At the heart of this site sat an aspartate on a helix, its negative charge surrounded by aromatic rings. It belonged to our target, a carboxymuconolactone decarboxylase family protein from Actinomycetes, and the binder facing it was a nanobody. Every structure and outcome that follows was computed, so take them as plausible predictions that no experiment has checked.

The target sequence was: MWHDKPVAKAVFGFERKVATWKALDPHLKTYAEMASAGAIGCSWCLDFGYFLAHTNGLDEAKVREVPRWRESEVFTDLERDVMAYAEAMTASPPEVTDEMVASLDGRLGHAAVVELTMVVAVENQRSRFNAAMGLASQGYSDVCELPLAVPSGTAGTILG

The starting nanobody was: QVQLVESGGGLVQAGGSLRLSCAASGFTSDVWRMEWYRQAPGKEREGVASIYSNGHGTRYADSVKGRFTISRDNAKNTVYLQMNSLKPEDTAVYYCNVNEGLFGVLYGSYWGQGTQVTVSA

Residues are numbered sequentially along each chain, with no antibody scheme. That aspartate was D47, which formed salt bridges with the binder's R33 and R59 and hydrogen bonds with its Y52. The binder's W32 lay against target W44, D47, F48 and F51, while CDR3 reached across target W2, F12, E15 and N130. This design was the first running best.

## Mutant 1: positions 103 and 104

The first mutant changed F to V at position 103 and G to S at position 104, and it scored below the start. In CDR3, F103 had rested on target E15 and R16, and the backbones of 103 and 104 had hydrogen-bonded to target R126 and N130, respectively. The mutant had no reliable pose. Losing either the ring's surface or glycine's flexibility may have hurt.

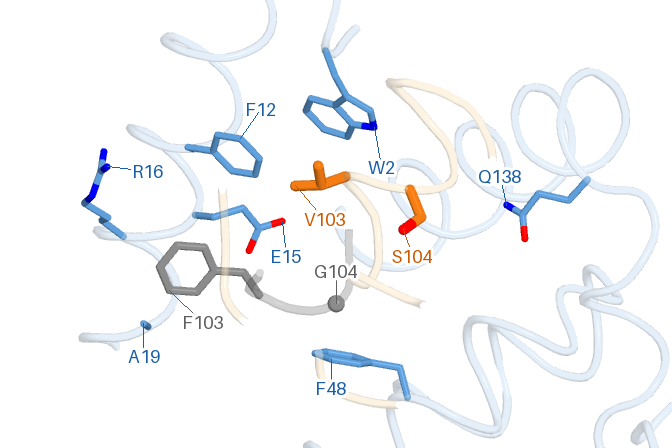
F to V at position 103 and G to S at position 104, laid onto the earlier pose, with old side chains gray, new ones orange, and target residues including E15 and R16 blue. Only one of the repeated predictions is pictured each time, with dashes for its possible hydrogen bonds; the description keeps to bonds found in a majority of the models.

## Mutant 2: position 103

On its own, F to S at position 103 weakened predicted binding. The model could not place this mutant with confidence, but a small, polar serine probably covered little of target E15 and R16, whose carbon stems offer a packing surface despite their charged tips.

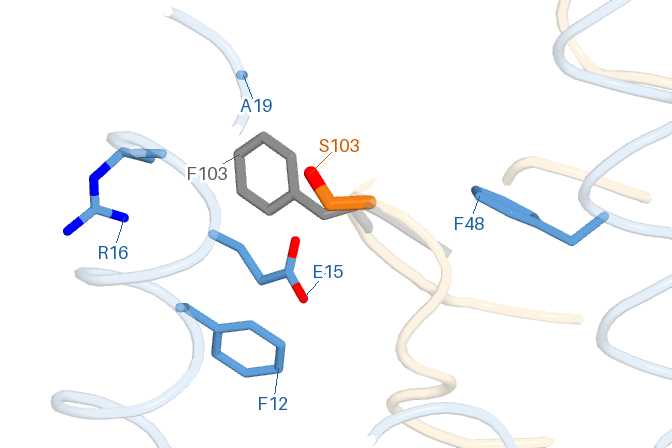
F to S at position 103, beside target F12, E15 and R16.

## Mutant 3: positions 103 and 104

With F to L at position 103 and G to K at position 104, predicted binding was stronger. L103 kept the contact with target E15, although the earlier backbone hydrogen bonds at both positions went. K104 stretched along target F48, L52 and R126 and formed a salt bridge with E33.

Think of lysine as a greasy stem with a charged tip. Both parts found partners here, plausibly outweighing the nearby positive charges of target K29 and R126. Neither edit was tested alone, and both were carried forward in the new running best.

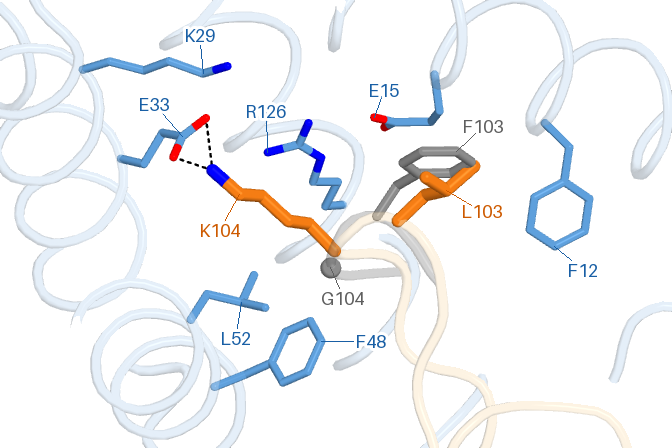
F to L at position 103 and G to K at position 104, among target E15, K29, E33, F48, L52 and R126.

## Mutant 4: positions 54 and 99

Next came N to D at both position 54 and position 99, which scored below the running best. In CDR2, N54 had touched target F51 and hydrogen-bonded to T55, whereas D54 bonded to target H54. In CDR3, D99 preserved the contacts with target W44.

The pose also shifted. Binder L102 left target F12 for E15, F48 and N130, and binder K104 lost its E33 salt bridge and F48 contact. That rearrangement may explain the drop.

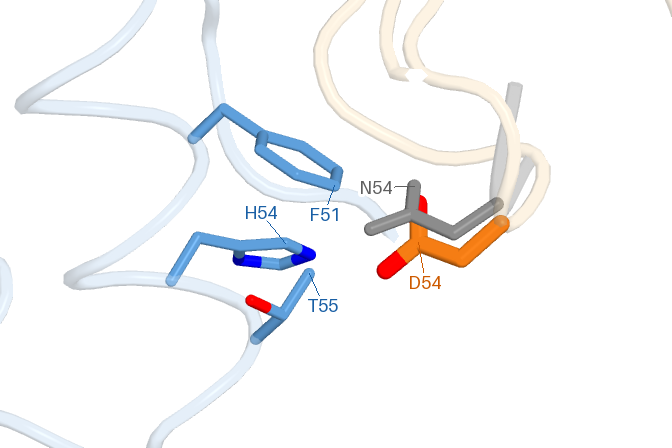
N to D at position 54, with target F51, H54 and T55.

## Mutant 5: positions 105 and 106

Changing V to D at position 105 and L to W at position 106 made predicted binding far weaker. V105 had sat against target W2 and E15, and L106 against target W44 and N130. No trustworthy pose emerged. Aspartate may have been repelled by E15, or tryptophan may have been too bulky.

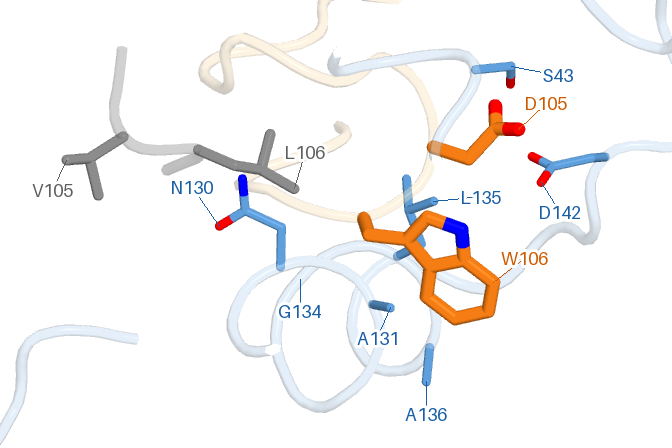
V to D at position 105 and L to W at position 106, laid onto the earlier pose near target N130, G134 and L135.

## Mutant 6: positions 54 and 110

This mutant combined N to K at position 54 with Y to W at position 110, and scored far below the running best. Its placement was uncertain. A long lysine may have fitted poorly where N54 had met target F51 and T55. Y110, in CDR3, had no lasting target contact, but its edit may also have contributed.

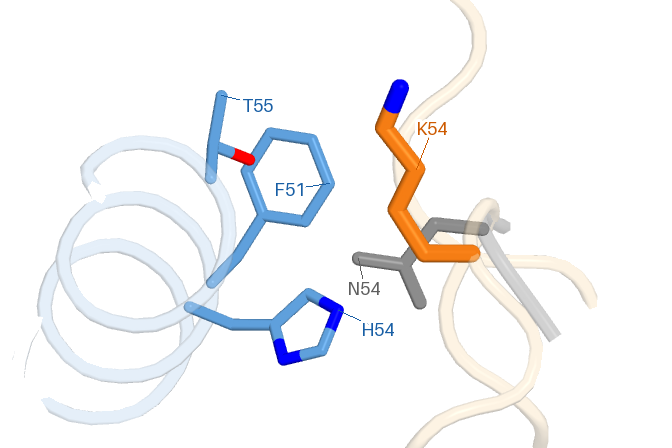
N to K at position 54, near target F51, H54 and T55.

## Mutant 7: positions 49 and 99

Predicted binding was also much weaker after A to I at position 49 and N to T at position 99. Framework A49 had made no consistent contact, while N99 had hydrogen-bonded to target W44. Without a dependable pose, we can only suspect that threonine missed that bond or isoleucine crowded the nanobody's fold.

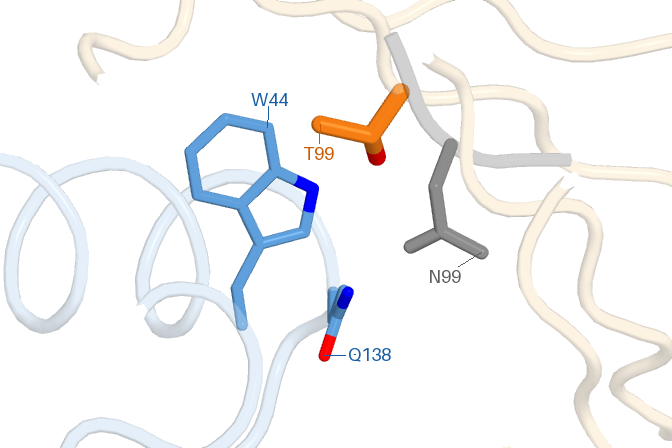
N to T at position 99, with target W44 and Q138.

## Mutant 8: positions 102 and 107

Together, L to Y at position 102 and Y to W at position 107 scored below the running best. Both original residues had leaned on target F12. In a different pose, Y102 met target V11, R126 and F129 and hydrogen-bonded to E15, Q125 and, through its backbone, N130. W107 lay on target F129. Notice that these new contacts brought no improvement, perhaps because both residues had left F12.

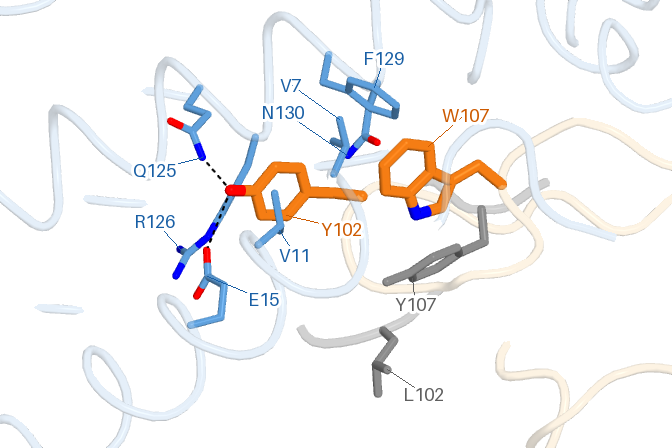
L to Y at position 102 and Y to W at position 107, with the old binder laid onto the new pose near target E15, Q125 and F129.

## Mutant 9: positions 103 and 109

The pairing of L to S at position 103 and S to N at position 109 gave far weaker predicted binding. L103 had contacted target E15, and S109 target Q138. The model found no convincing arrangement. Serine at 103 presumably gave up packing again, though the share owed to 109 was unknown.

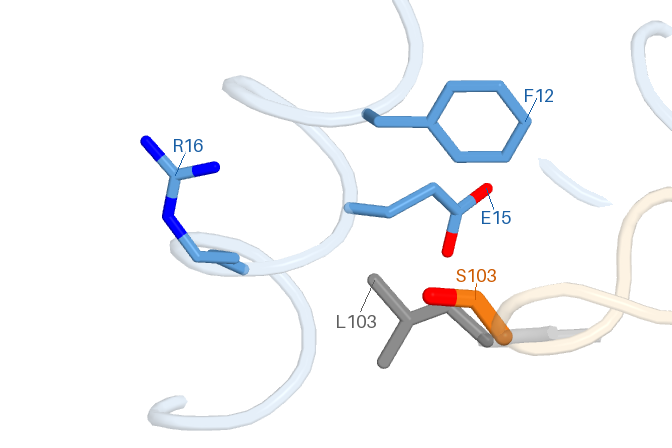
L to S at position 103, facing target F12, E15 and R16.

## Mutant 10: positions 104 and 107

With K to Y at position 104 and Y to I at position 107, the mutant scored below the running best. Its pose was unresolved. Uncharged tyrosine could not reproduce the salt bridge to target E33, and isoleucine lacked the ring that had met target W2 and F12. Either loss could have mattered.

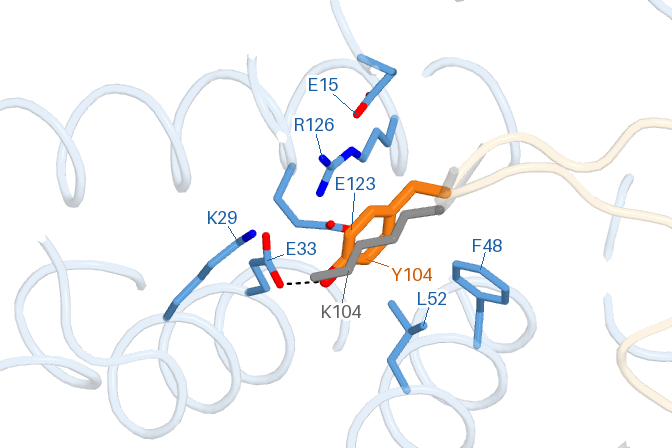
K to Y at position 104, among target K29, E33, F48 and R126.

## Mutant 11: position 99

Taken alone, N to D at position 99 left predicted binding weaker. N99 had both touched and hydrogen-bonded to target W44, and the mutant could not be placed reliably. Aspartate can accept such a bond too, so the contacts offered no clear explanation.

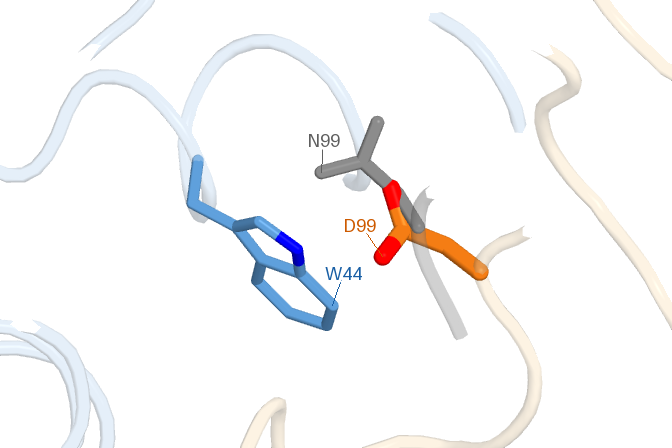
N to D at position 99, beside target W44.

## Mutant 12: position 48

A framework edit, V to L at position 48, scored far below the running best. V48 had no persistent target contact, and the mutant had no credible pose. The contacts did not explain this, though the nanobody's own core may have been disturbed.

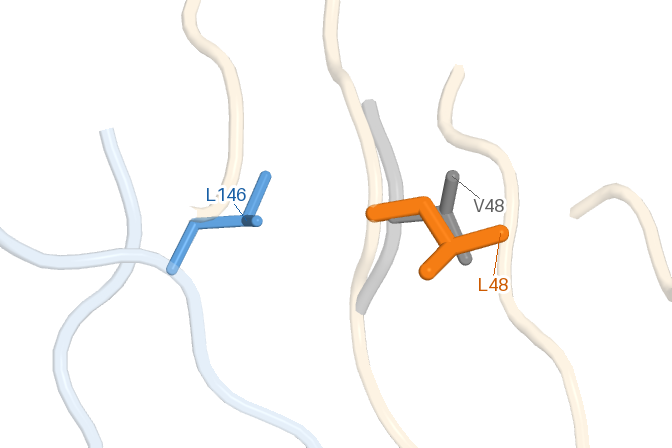
V to L at position 48, laid onto the earlier pose with target L146.

## Mutant 13: position 110

Predicted binding became far weaker with Y to D at position 110. Again the old residue had no stable hold on the target, and the new pose was doubtful. The ring may have helped support CDR3, but that is conjecture.

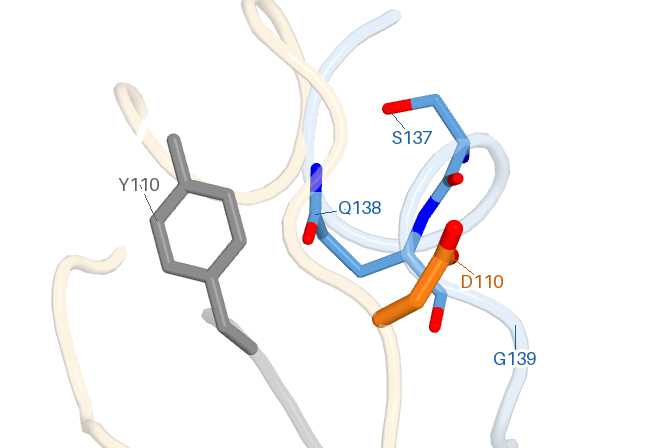
Y to D at position 110, laid onto the earlier pose near target S137, Q138 and G139.

## Mutant 14: position 47

Back in the framework, G to P at position 47 scored far below the running best. G47 had only grazed target C144, and the mutant found no clear placement. Proline restricts the backbone and removes its amide hydrogen, so it may have distorted the strand.

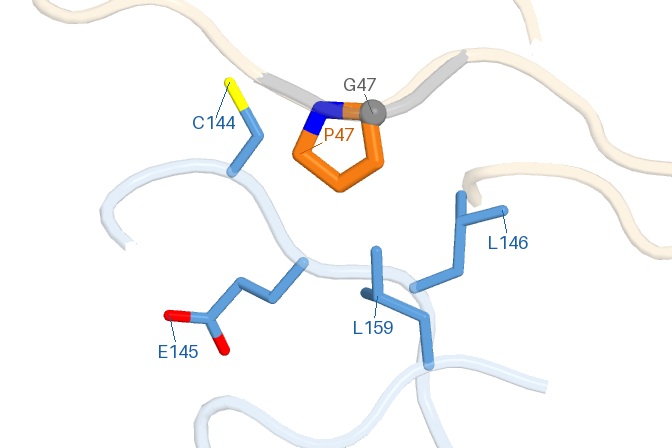
G to P at position 47, laid onto the earlier pose by target C144, E145 and L146.

## Mutant 15: position 102

After L to F at position 102, predicted binding was weaker. Leucine had nestled against target F12, while phenylalanine yielded no dependable pose. Both mutants with a ring here had now fallen short, suggesting that leucine's shape mattered as well as its hydrophobicity.

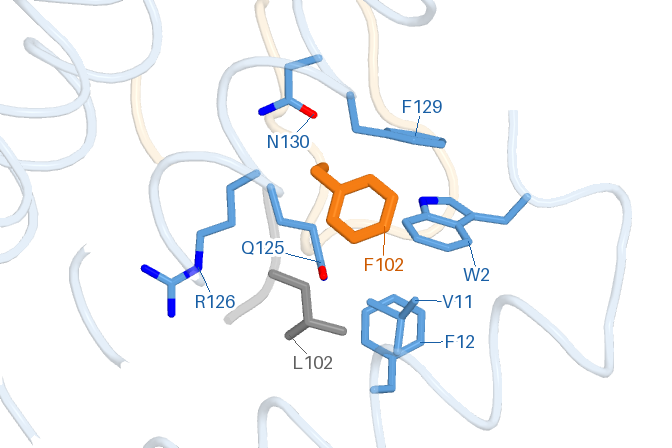
L to F at position 102, laid onto the earlier pose among target W2, F12 and F129.

## Mutant 16: position 106

Changing L to Q at position 106 made predicted binding stronger. Like leucine, Q106 lay against target W44, but it touched M1 in place of N130, and its backbone hydrogen bond moved from target N130 to W2. Meanwhile, binder K104 lost contact with target F48, and its charge no longer sat close to that of R126.

Glutamine may have suited this spot by preserving some packing while offering a more water-friendly tip. The edit joined the running best.

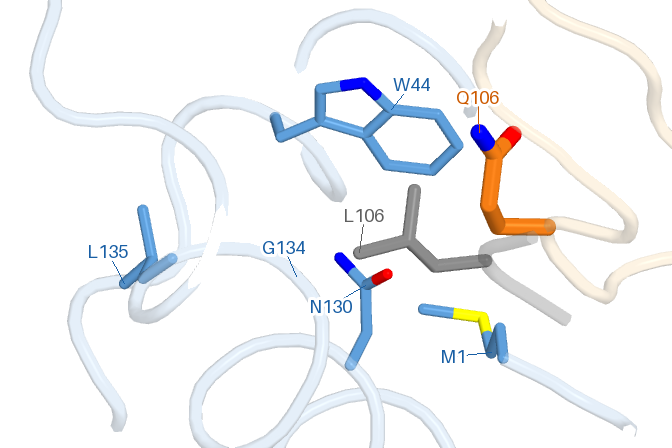
L to Q at position 106, with target M1, W44 and N130.

## Mutant 17: positions 99 and 101

Combining N to D at position 99 with G to Y at position 101 scored above the running best. D99 retained the hydrogen bond to target W44. Where G101 had only brushed target F48, Y101 lay against both F48 and F51. The pose shifted, and binder W111 lost contact with target Y140.

The added aromatic packing is a tempting explanation, since D99 alone had hurt earlier. But that was before Q106, and Y101 was never tried alone, so the credit belonged to the pair. Both edits were kept.

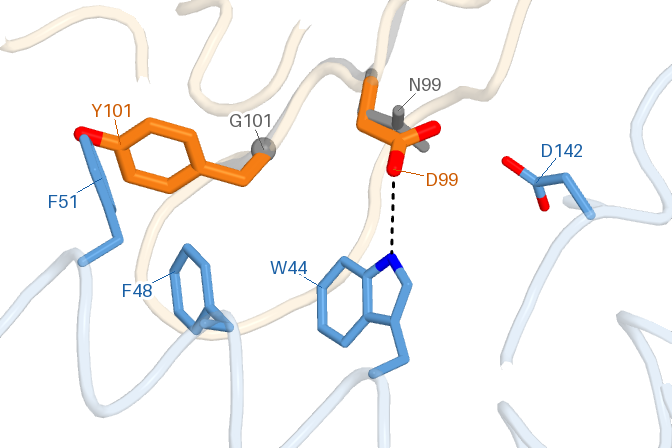
N to D at position 99 and G to Y at position 101, against target W44, F48 and F51.

## The overall best

Mutant 17 was the best design overall, scoring far above the start with a confidently predicted interface. It carried D99, Y101, L103, K104 and Q106, all in CDR3.

Its sequence was: QVQLVESGGGLVQAGGSLRLSCAASGFTSDVWRMEWYRQAPGKEREGVASIYSNGHGTRYADSVKGRFTISRDNAKNTVYLQMNSLKPEDTAVYYCNVDEYLLKVQYGSYWGQGTQVTVSA

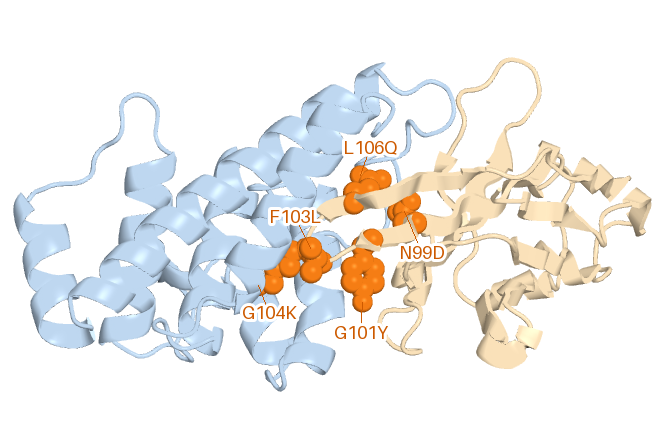
The whole final complex, with the target pale blue, the binder pale orange, and side chains that differ from the start as orange spheres.

So what did this target want from a binder? Around its D47, the predictions favored keeping positive charges at binder positions 33 and 59 and a hydrogen-bonding tyrosine at 52. Over its F48 and F51, they favored aromatic rings at binder positions 32 and 101, with asparagine at 54 beside F51. Its W44 was met by a hydrogen-bond acceptor at 99 and glutamine at 106.

Elsewhere in CDR3, the predictions favored lysine at 104 reaching target E33, and hydrophobic cover for target W2, F12, E15 and R16 from leucines at 102 and 103, valine at 105 and tyrosine at 107.

They argued against serine at 103, rings at 102, and aspartate at 99 without the accompanying edits. Charge at 54 or 105 and bulk at 106 were suspect, though tested only in pairs. Finally, they favored leaving the binder's G47, V48 and Y110 alone, because residues that hardly met the target could still be very costly to change.